# Designing a minibinder against a DUF4258 protein

The target was a DUF4258 domain-containing protein from Candidatus Paceibacterota, possibly just one domain of it. Its site centred on a largely hydrophobic helical stretch, with a loop and strands nearby.

Target sequence: MNRTYKNLVFTKHALERMADRIITQDAIHQIISNPDQSFVNQGNTKFIRTINNRLIHVVATPIENQRWLIISLWVRGEEDRIPLIWQFLTWPFKLIGKILQIFLRYFKN

Starting binder, 68 residues in three helices: ESLIELRGRILRALFSGDAEEARRLFARFMRKFRREWRIYNPGLEEEAERMLAEAREGFEVILRVFSQ

Predicted starting complex, target first:
Amino acid sequence: MNRTYKNLVFTKHALERMADRIITQDAIHQIISNPDQSFVNQGNTKFIRTINNRLIHVVATPIENQRWLIISLWVRGEEDRIPLIWQFLTWPFKLIGKILQIFLRYFKN
Amino acid sequence: ESLIELRGRILRALFSGDAEEARRLFARFMRKFRREWRIYNPGLEEEAERMLAEAREGFEVILRVFSQ
């Protein structure tokens, strides 16, 4: 897992939220580089941009060497997307295979 | 064609004993899974490979049982 991407550094929290919401590091870079709106509040900067009809909010703070630390993000109007969607894609192969493997061991002694 | 639809085609090929088709479709599923994963979960490729390895293990067991 890579916590860095171009001039961005991601917290573990931010990476988890990106996975849950199906957001790429390149999308975050586009938002930081060319936002629709940005606001500064007590050392943090919020960047807002619509990408593919999704209104994405990113909270970041500047760090050394002209980089940004990505603290958090969310998509307005969307509930949390759990990473289980990826598990459901592969789950039938794992479950059926495991059941059959147990069956084969049983009959093989 | 979505990953869910491709998954269904693989399972149907497996259960009908069509080993060549099942292997072809599963390889395609792995490539598409990796491609989409990279878009949505950058930096987490190790997890994707672990999930695919587990899926492949299961796939091979099913293939062996239903192909003879």

All structures and binding outcomes here were computed, and none is an experimental finding. Names such as W86 denote target residues, while binder residues are given by position. Each variant was compared with the parent sequence, the best design up to that point.

## The helical face and its edges

The first variant changed R to W at position 7, F to M at 26 and Y to S at 40. The arginine had hydrogen-bonded to the F88 backbone and touched P92 and F93, the phenylalanine had touched F93, and the tyrosine W86. It scored below the parent sequence. No reliable pose emerged, so no single mutation could be blamed.

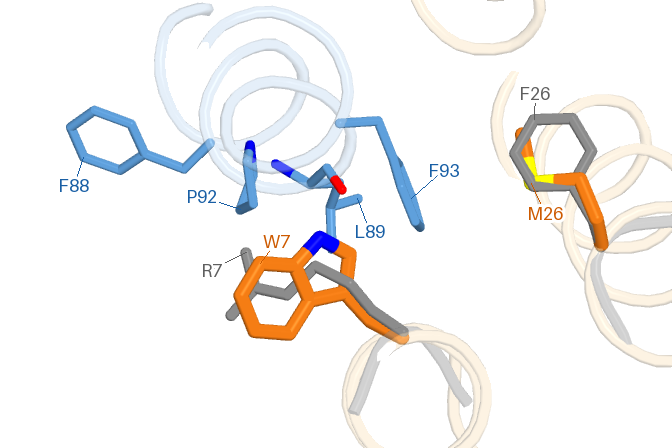
R to W at 7 and F to M at 26, overlaid on the earlier pose near F88 and F93, with old side chains gray, new ones orange and target residues blue. Each close-up shows one of several predicted models, with close polar atoms joined by dashes; only those that persist from model to model count as bonds in the text.

Next came G to L at position 43, E to R at 57 and I to L at 62. Only the isoleucine had made steady contacts, with I96, G97 and L100. This was a poorer predicted binder, and its placement was too uncertain to explain why.

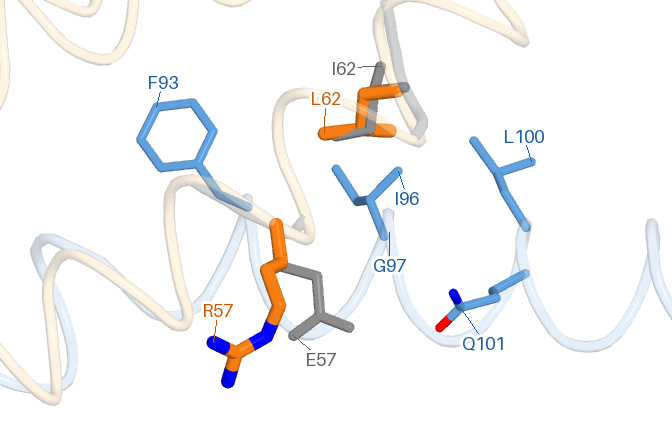
I to L at 62 and E to R at 57, overlaid on the earlier pose near I96, G97 and L100.

The third variant combined R to T at position 38, P to Y at 42 and V to I at 61. Of these, only the valine had rested on the target, at G97 and Q101. It scored level with the parent sequence and was set aside. Isoleucine kept those contacts and tyrosine reached V59 and W74, without net benefit.

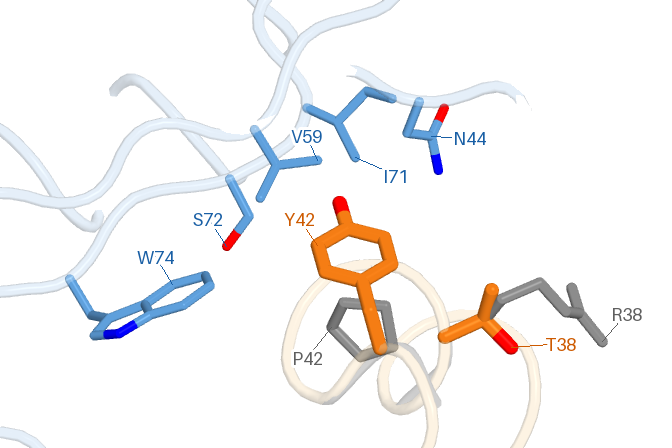
P to Y at 42 and R to T at 38, with V59, I71 and W74.

Another tried I to S at position 39, N to R at 41 and F to Y at 59. The isoleucine had lacked a steady partner, the asparagine had grazed W86, and the phenylalanine had grazed F93. Predicted binding was about unchanged, and the parent sequence stayed. Arginine formed a salt bridge with D80 but sat near R17, so attraction and repulsion may have cancelled.

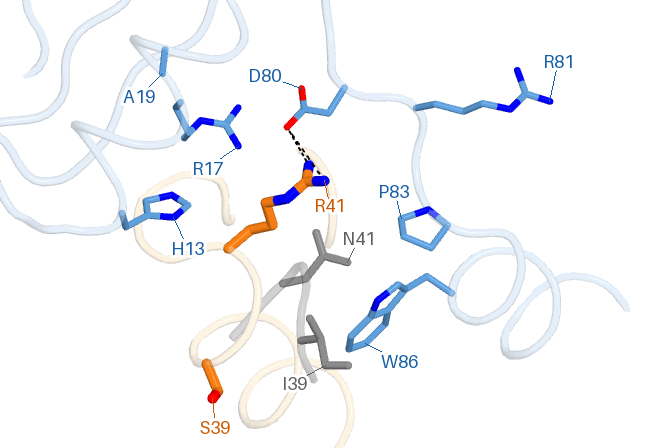
N to R at 41 and I to S at 39, with R17, D80 and W86.

The fifth variant carried F to A at position 26, I to M at 62 and R to D at 64. The old residues had met F93, the I96–G97–L100 patch and, faintly, L104, respectively. It scored below the parent sequence, with no dependable pose. Losing the ring beside F93 was one plausible cause.

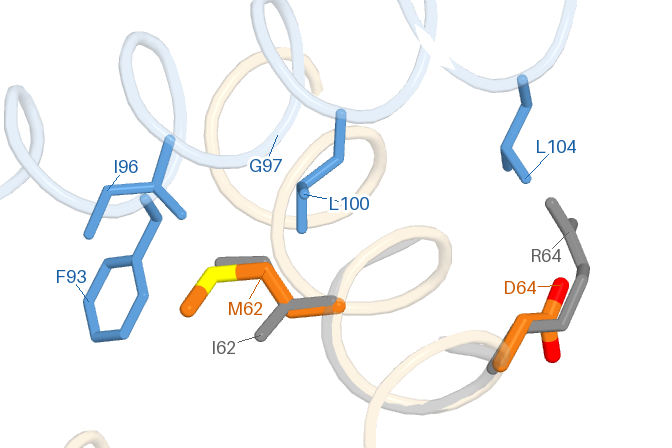
I to M at 62 and R to D at 64, overlaid on the earlier pose near I96, L100 and L104.

Then came R to L at position 7, Y to F at 40 and I to L at 62, altering the contacts with F88, P92 and F93, with W86, and with I96, G97 and L100. The result was a poorer predicted binder that could not be placed confidently. Leucine's side chain cannot hydrogen-bond to the F88 backbone, which may have contributed.

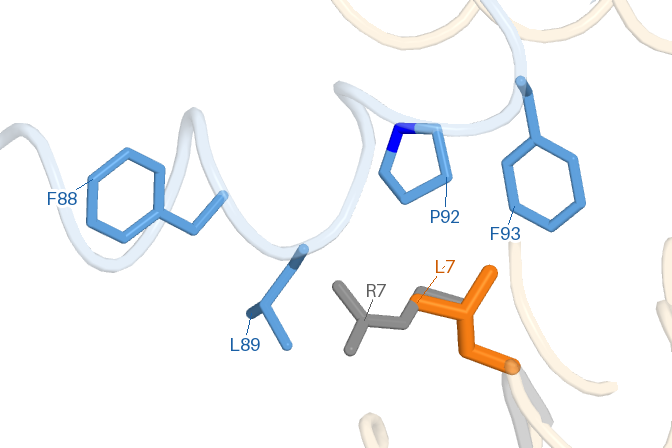
R to L at 7, overlaid on the earlier pose near F88, P92 and F93.

## Around F93 and the binder's loop

The seventh variant changed R to Q at position 7, I to T at 10 and N to E at 41. The arginine had bonded to F88, the isoleucine had packed against F93, and the asparagine had brushed W86. It scored above the parent sequence and replaced it.

Glutamine hydrogen-bonded to the backbones of both F88 and L89, and threonine still touched F93. Glutamate formed a salt bridge with R17, hydrogen-bonded to W86 and lay against P83. These well-matched polar contacts probably helped, though their shares could not be separated.

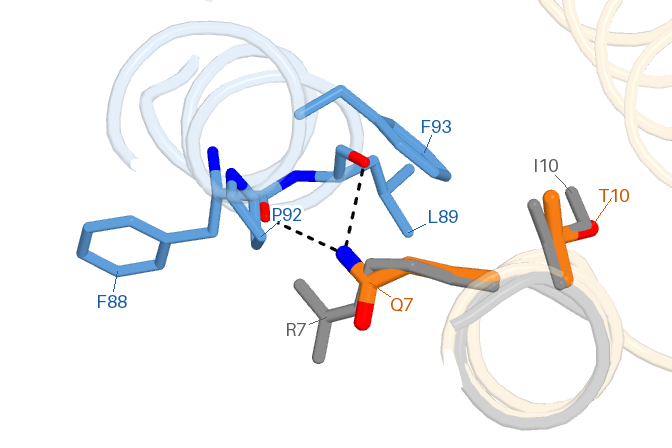
R to Q at 7 and I to T at 10, with F88, L89, P92 and F93.

The next mutations were W to Y at position 37, Y to S at 40 and L to S at 52. In the new parent sequence, the tryptophan had spanned I82 and W86, the tyrosine had touched I71 and made backbone hydrogen bonds with H13 and S72, and the leucine had skimmed T90. The variant was a poorer predicted binder. Positions 37 and 40 now touched only W86, suggesting a weakened hold on the strand edge and I82.

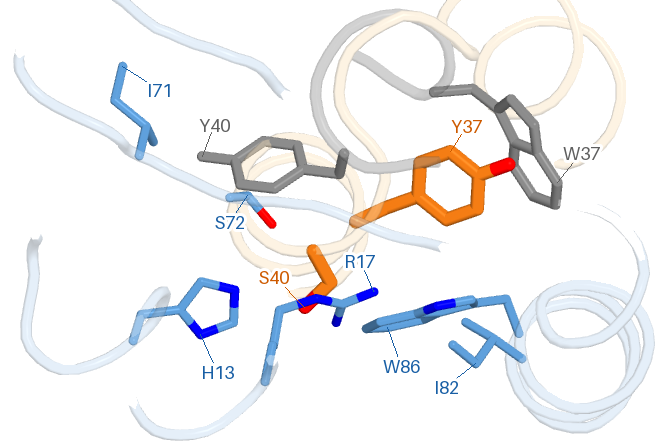
Y to S at 40 and W to Y at 37, with H13, I71, S72, I82 and W86.

Another variant combined W to V at position 37, G to H at 58 and V to I at 65. Besides the tryptophan's contacts with I82 and W86, the glycine had lain lightly over F93 and G97, and the valine on L100 and L104. It scored below the parent sequence. The new valine missed I82, while isoleucine kept both leucine contacts. Histidine touched F93, K94, G97 and K98, but position 61 lost G97, so the added bulk may have pushed the helices apart.

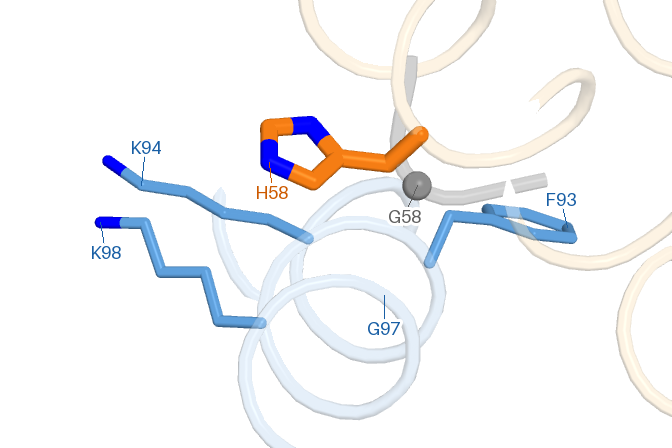
G to H at 58, with F93, K94, G97 and K98.

The tenth variant made W to F at position 37, L to N at 44 and I to M at 62. The old residues had touched, in order, I82 and W86; W74; and I96, G97 and L100. It was a better predicted binder and became the parent sequence.

Phenylalanine retained both I82 and W86, unlike tyrosine or valine. Asparagine hydrogen-bonded to D80 and touched I82, while flexible methionine reached F93, I96 and L100. Any of these could have helped, and methionine's earlier setback probably reflected its companion mutations or the older parent sequence.

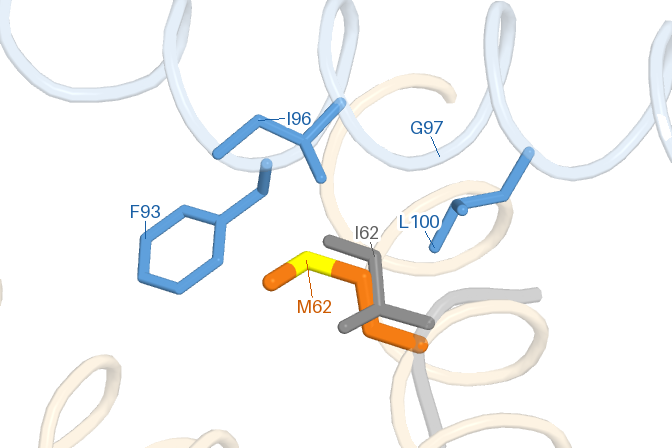
I to M at 62, with F93, I96, G97 and L100.

## The strand edge and the W86 surface

Next were I to S at position 39, E to K at 54 and F to Y at 66. The isoleucine had by now settled against N44 and I71, the glutamate had paired with K94, and the phenylalanine had touched L100. This variant scored far below the parent sequence. Tyrosine kept L100, but serine lost its contacts and lysine put a positive charge beside K94. Both changes likely hurt, since serine at 39 had been tolerated only when that position had no contacts to lose.

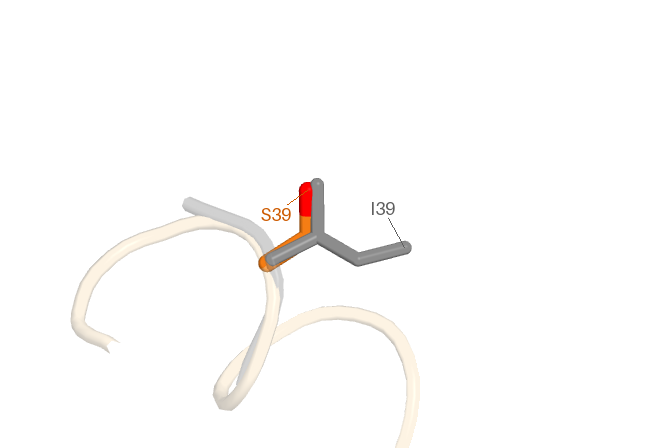
I to S at 39, with no target residue near enough to draw.

The twelfth variant introduced I to F at position 4, F to Y at 33 and E to D at 36, where the old residues had touched L89, W86 with T90, and W86. It scored about even with the parent sequence and was not kept. Tyrosine added a hydrogen bond to the W86 backbone and contact with L89. Aspartate still met W86, but the new phenylalanine only grazed L89.

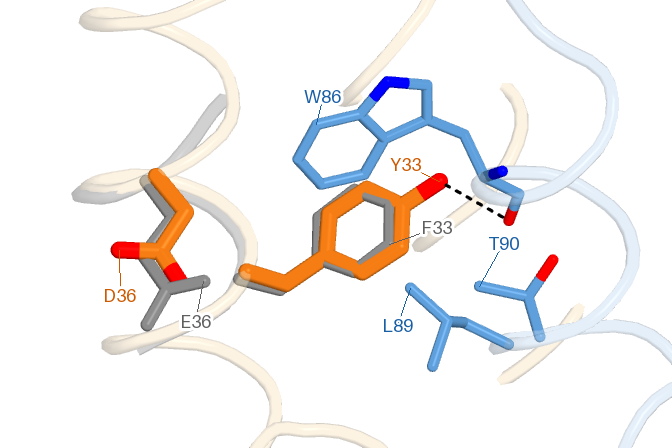
F to Y at 33 and E to D at 36, with W86, L89 and T90.

I to F at position 4 and F to Y at 33 then returned, again replacing residues against L89, W86 and T90, alongside E to Q at position 1, which had no steady contact. This variant scored above the parent sequence and took its place. Tyrosine made the same backbone bond, and phenylalanine now packed against I85 and L89. The difference from the preceding variant lay in keeping glutamate at 36, gaining glutamine at 1, or both.

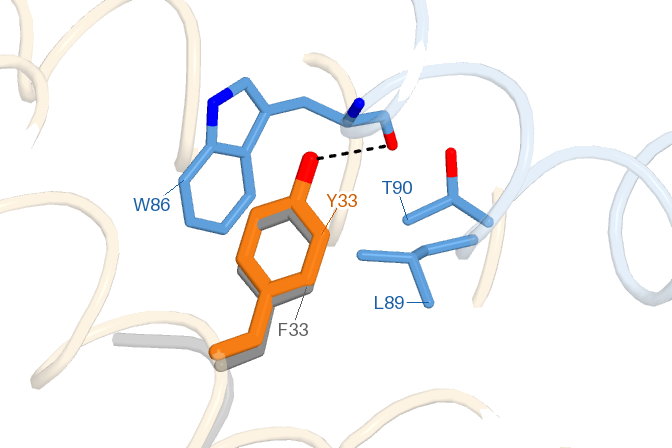
F to Y at 33, with W86, L89 and T90.

The following variant changed Y to Q at position 33, R to Q at 35 and E to M at 41. The tyrosine had bonded to W86 and covered L89 and T90, the arginine had brushed Q42, and the glutamate had engaged R17, P83 and W86. It was a far poorer predicted binder. Glutamine at 33 kept the backbone bond without the packing, and methionine touched D80 and P83 but lost R17 and W86. Either loss could have been costly.

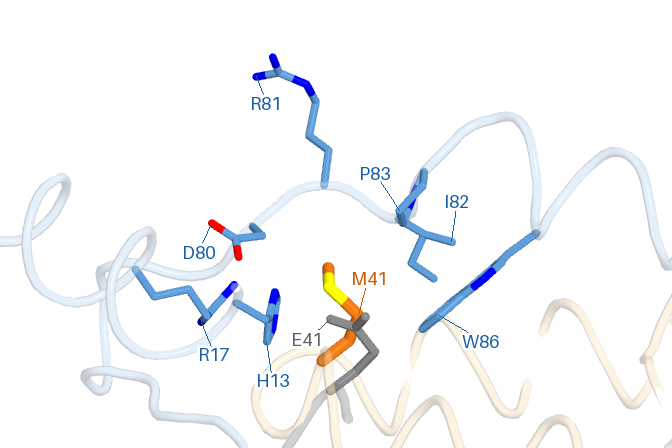
E to M at 41, with R17, D80, P83 and W86.

Then came Y to F at position 33, E to R at 36 and E to G at 41. All three old residues had touched W86, with the glutamate at 41 also pairing with R17. The variant scored far below the parent sequence. Phenylalanine kept the packing without the hydrogen bond, arginine still met W86, and glycine made only glancing contacts. Positions 39 and 40 left I71, suggesting that the loop had lost an anchor.

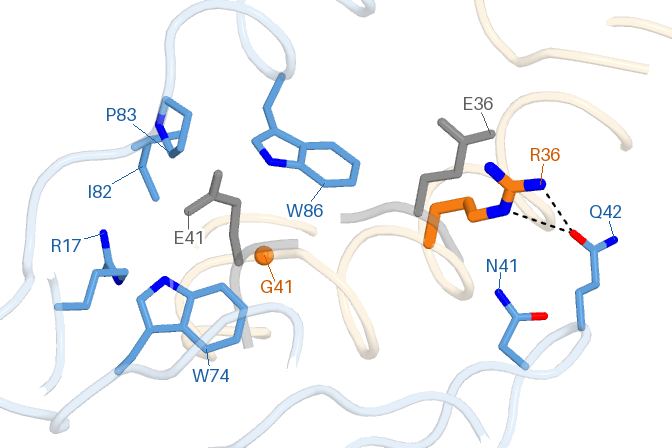
E to G at 41 and E to R at 36, with R17, P83 and W86.

The sixteenth variant combined F to Y at position 29, Y to F at 33 and N to D at 44. The phenylalanine had packed against L89, T90 and F93, the tyrosine had bonded to W86, and the asparagine to D80. It proved a far poorer predicted binder, without a trustworthy pose. A buried hydroxyl at 29, the missing bond at 33 or repulsion from D80 might each have contributed.

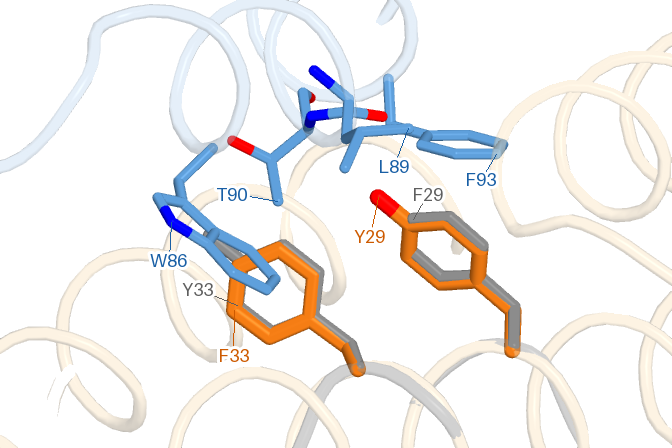
Y to F at 33 and F to Y at 29, overlaid on the earlier pose near W86, L89, T90 and F93.

## The interface as a whole

The best design was the thirteenth variant, which also inherited the mutations of the seventh and tenth. It was a far better predicted binder than the start, with a confidently modelled interface.

Final sequence: QSLFELQGRTLRALFSGDAEEARRLFARFMRKYRREFRIYEPGNEEEAERMLAEAREGFEVMLRVFSQ

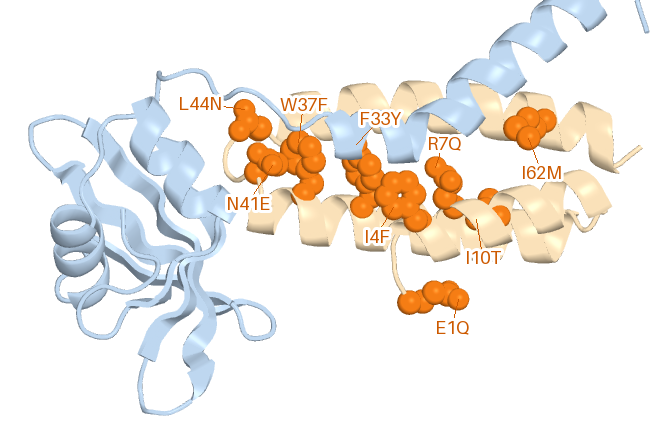
The final complex, with the target pale blue, the binder pale orange and side chains differing from the start as orange spheres.

The predictions favored hydrophobic coverage of the target's helical face: phenylalanines at positions 4, 26 and 29 around I85, L89 and F93, phenylalanine at 37 across I82 and W86, and nonpolar residues at 61, 62, 65 and 66 along L100. Isoleucine at 39 and tyrosine at 40 held the strand edge at I71.

They also favored precisely placed polar groups: glutamine at 7 and tyrosine at 33 for the target's backbone, neutral asparagine at 44 for D80, and glutamates at 41 and 54 for R17 and K94.

Although the mutations always came in groups, the modelled results argued against removing those glutamates, placing like charges together, adding bulk at 58, using W or L at 7, or shrinking the side chains at 26, 33, 39 and 40.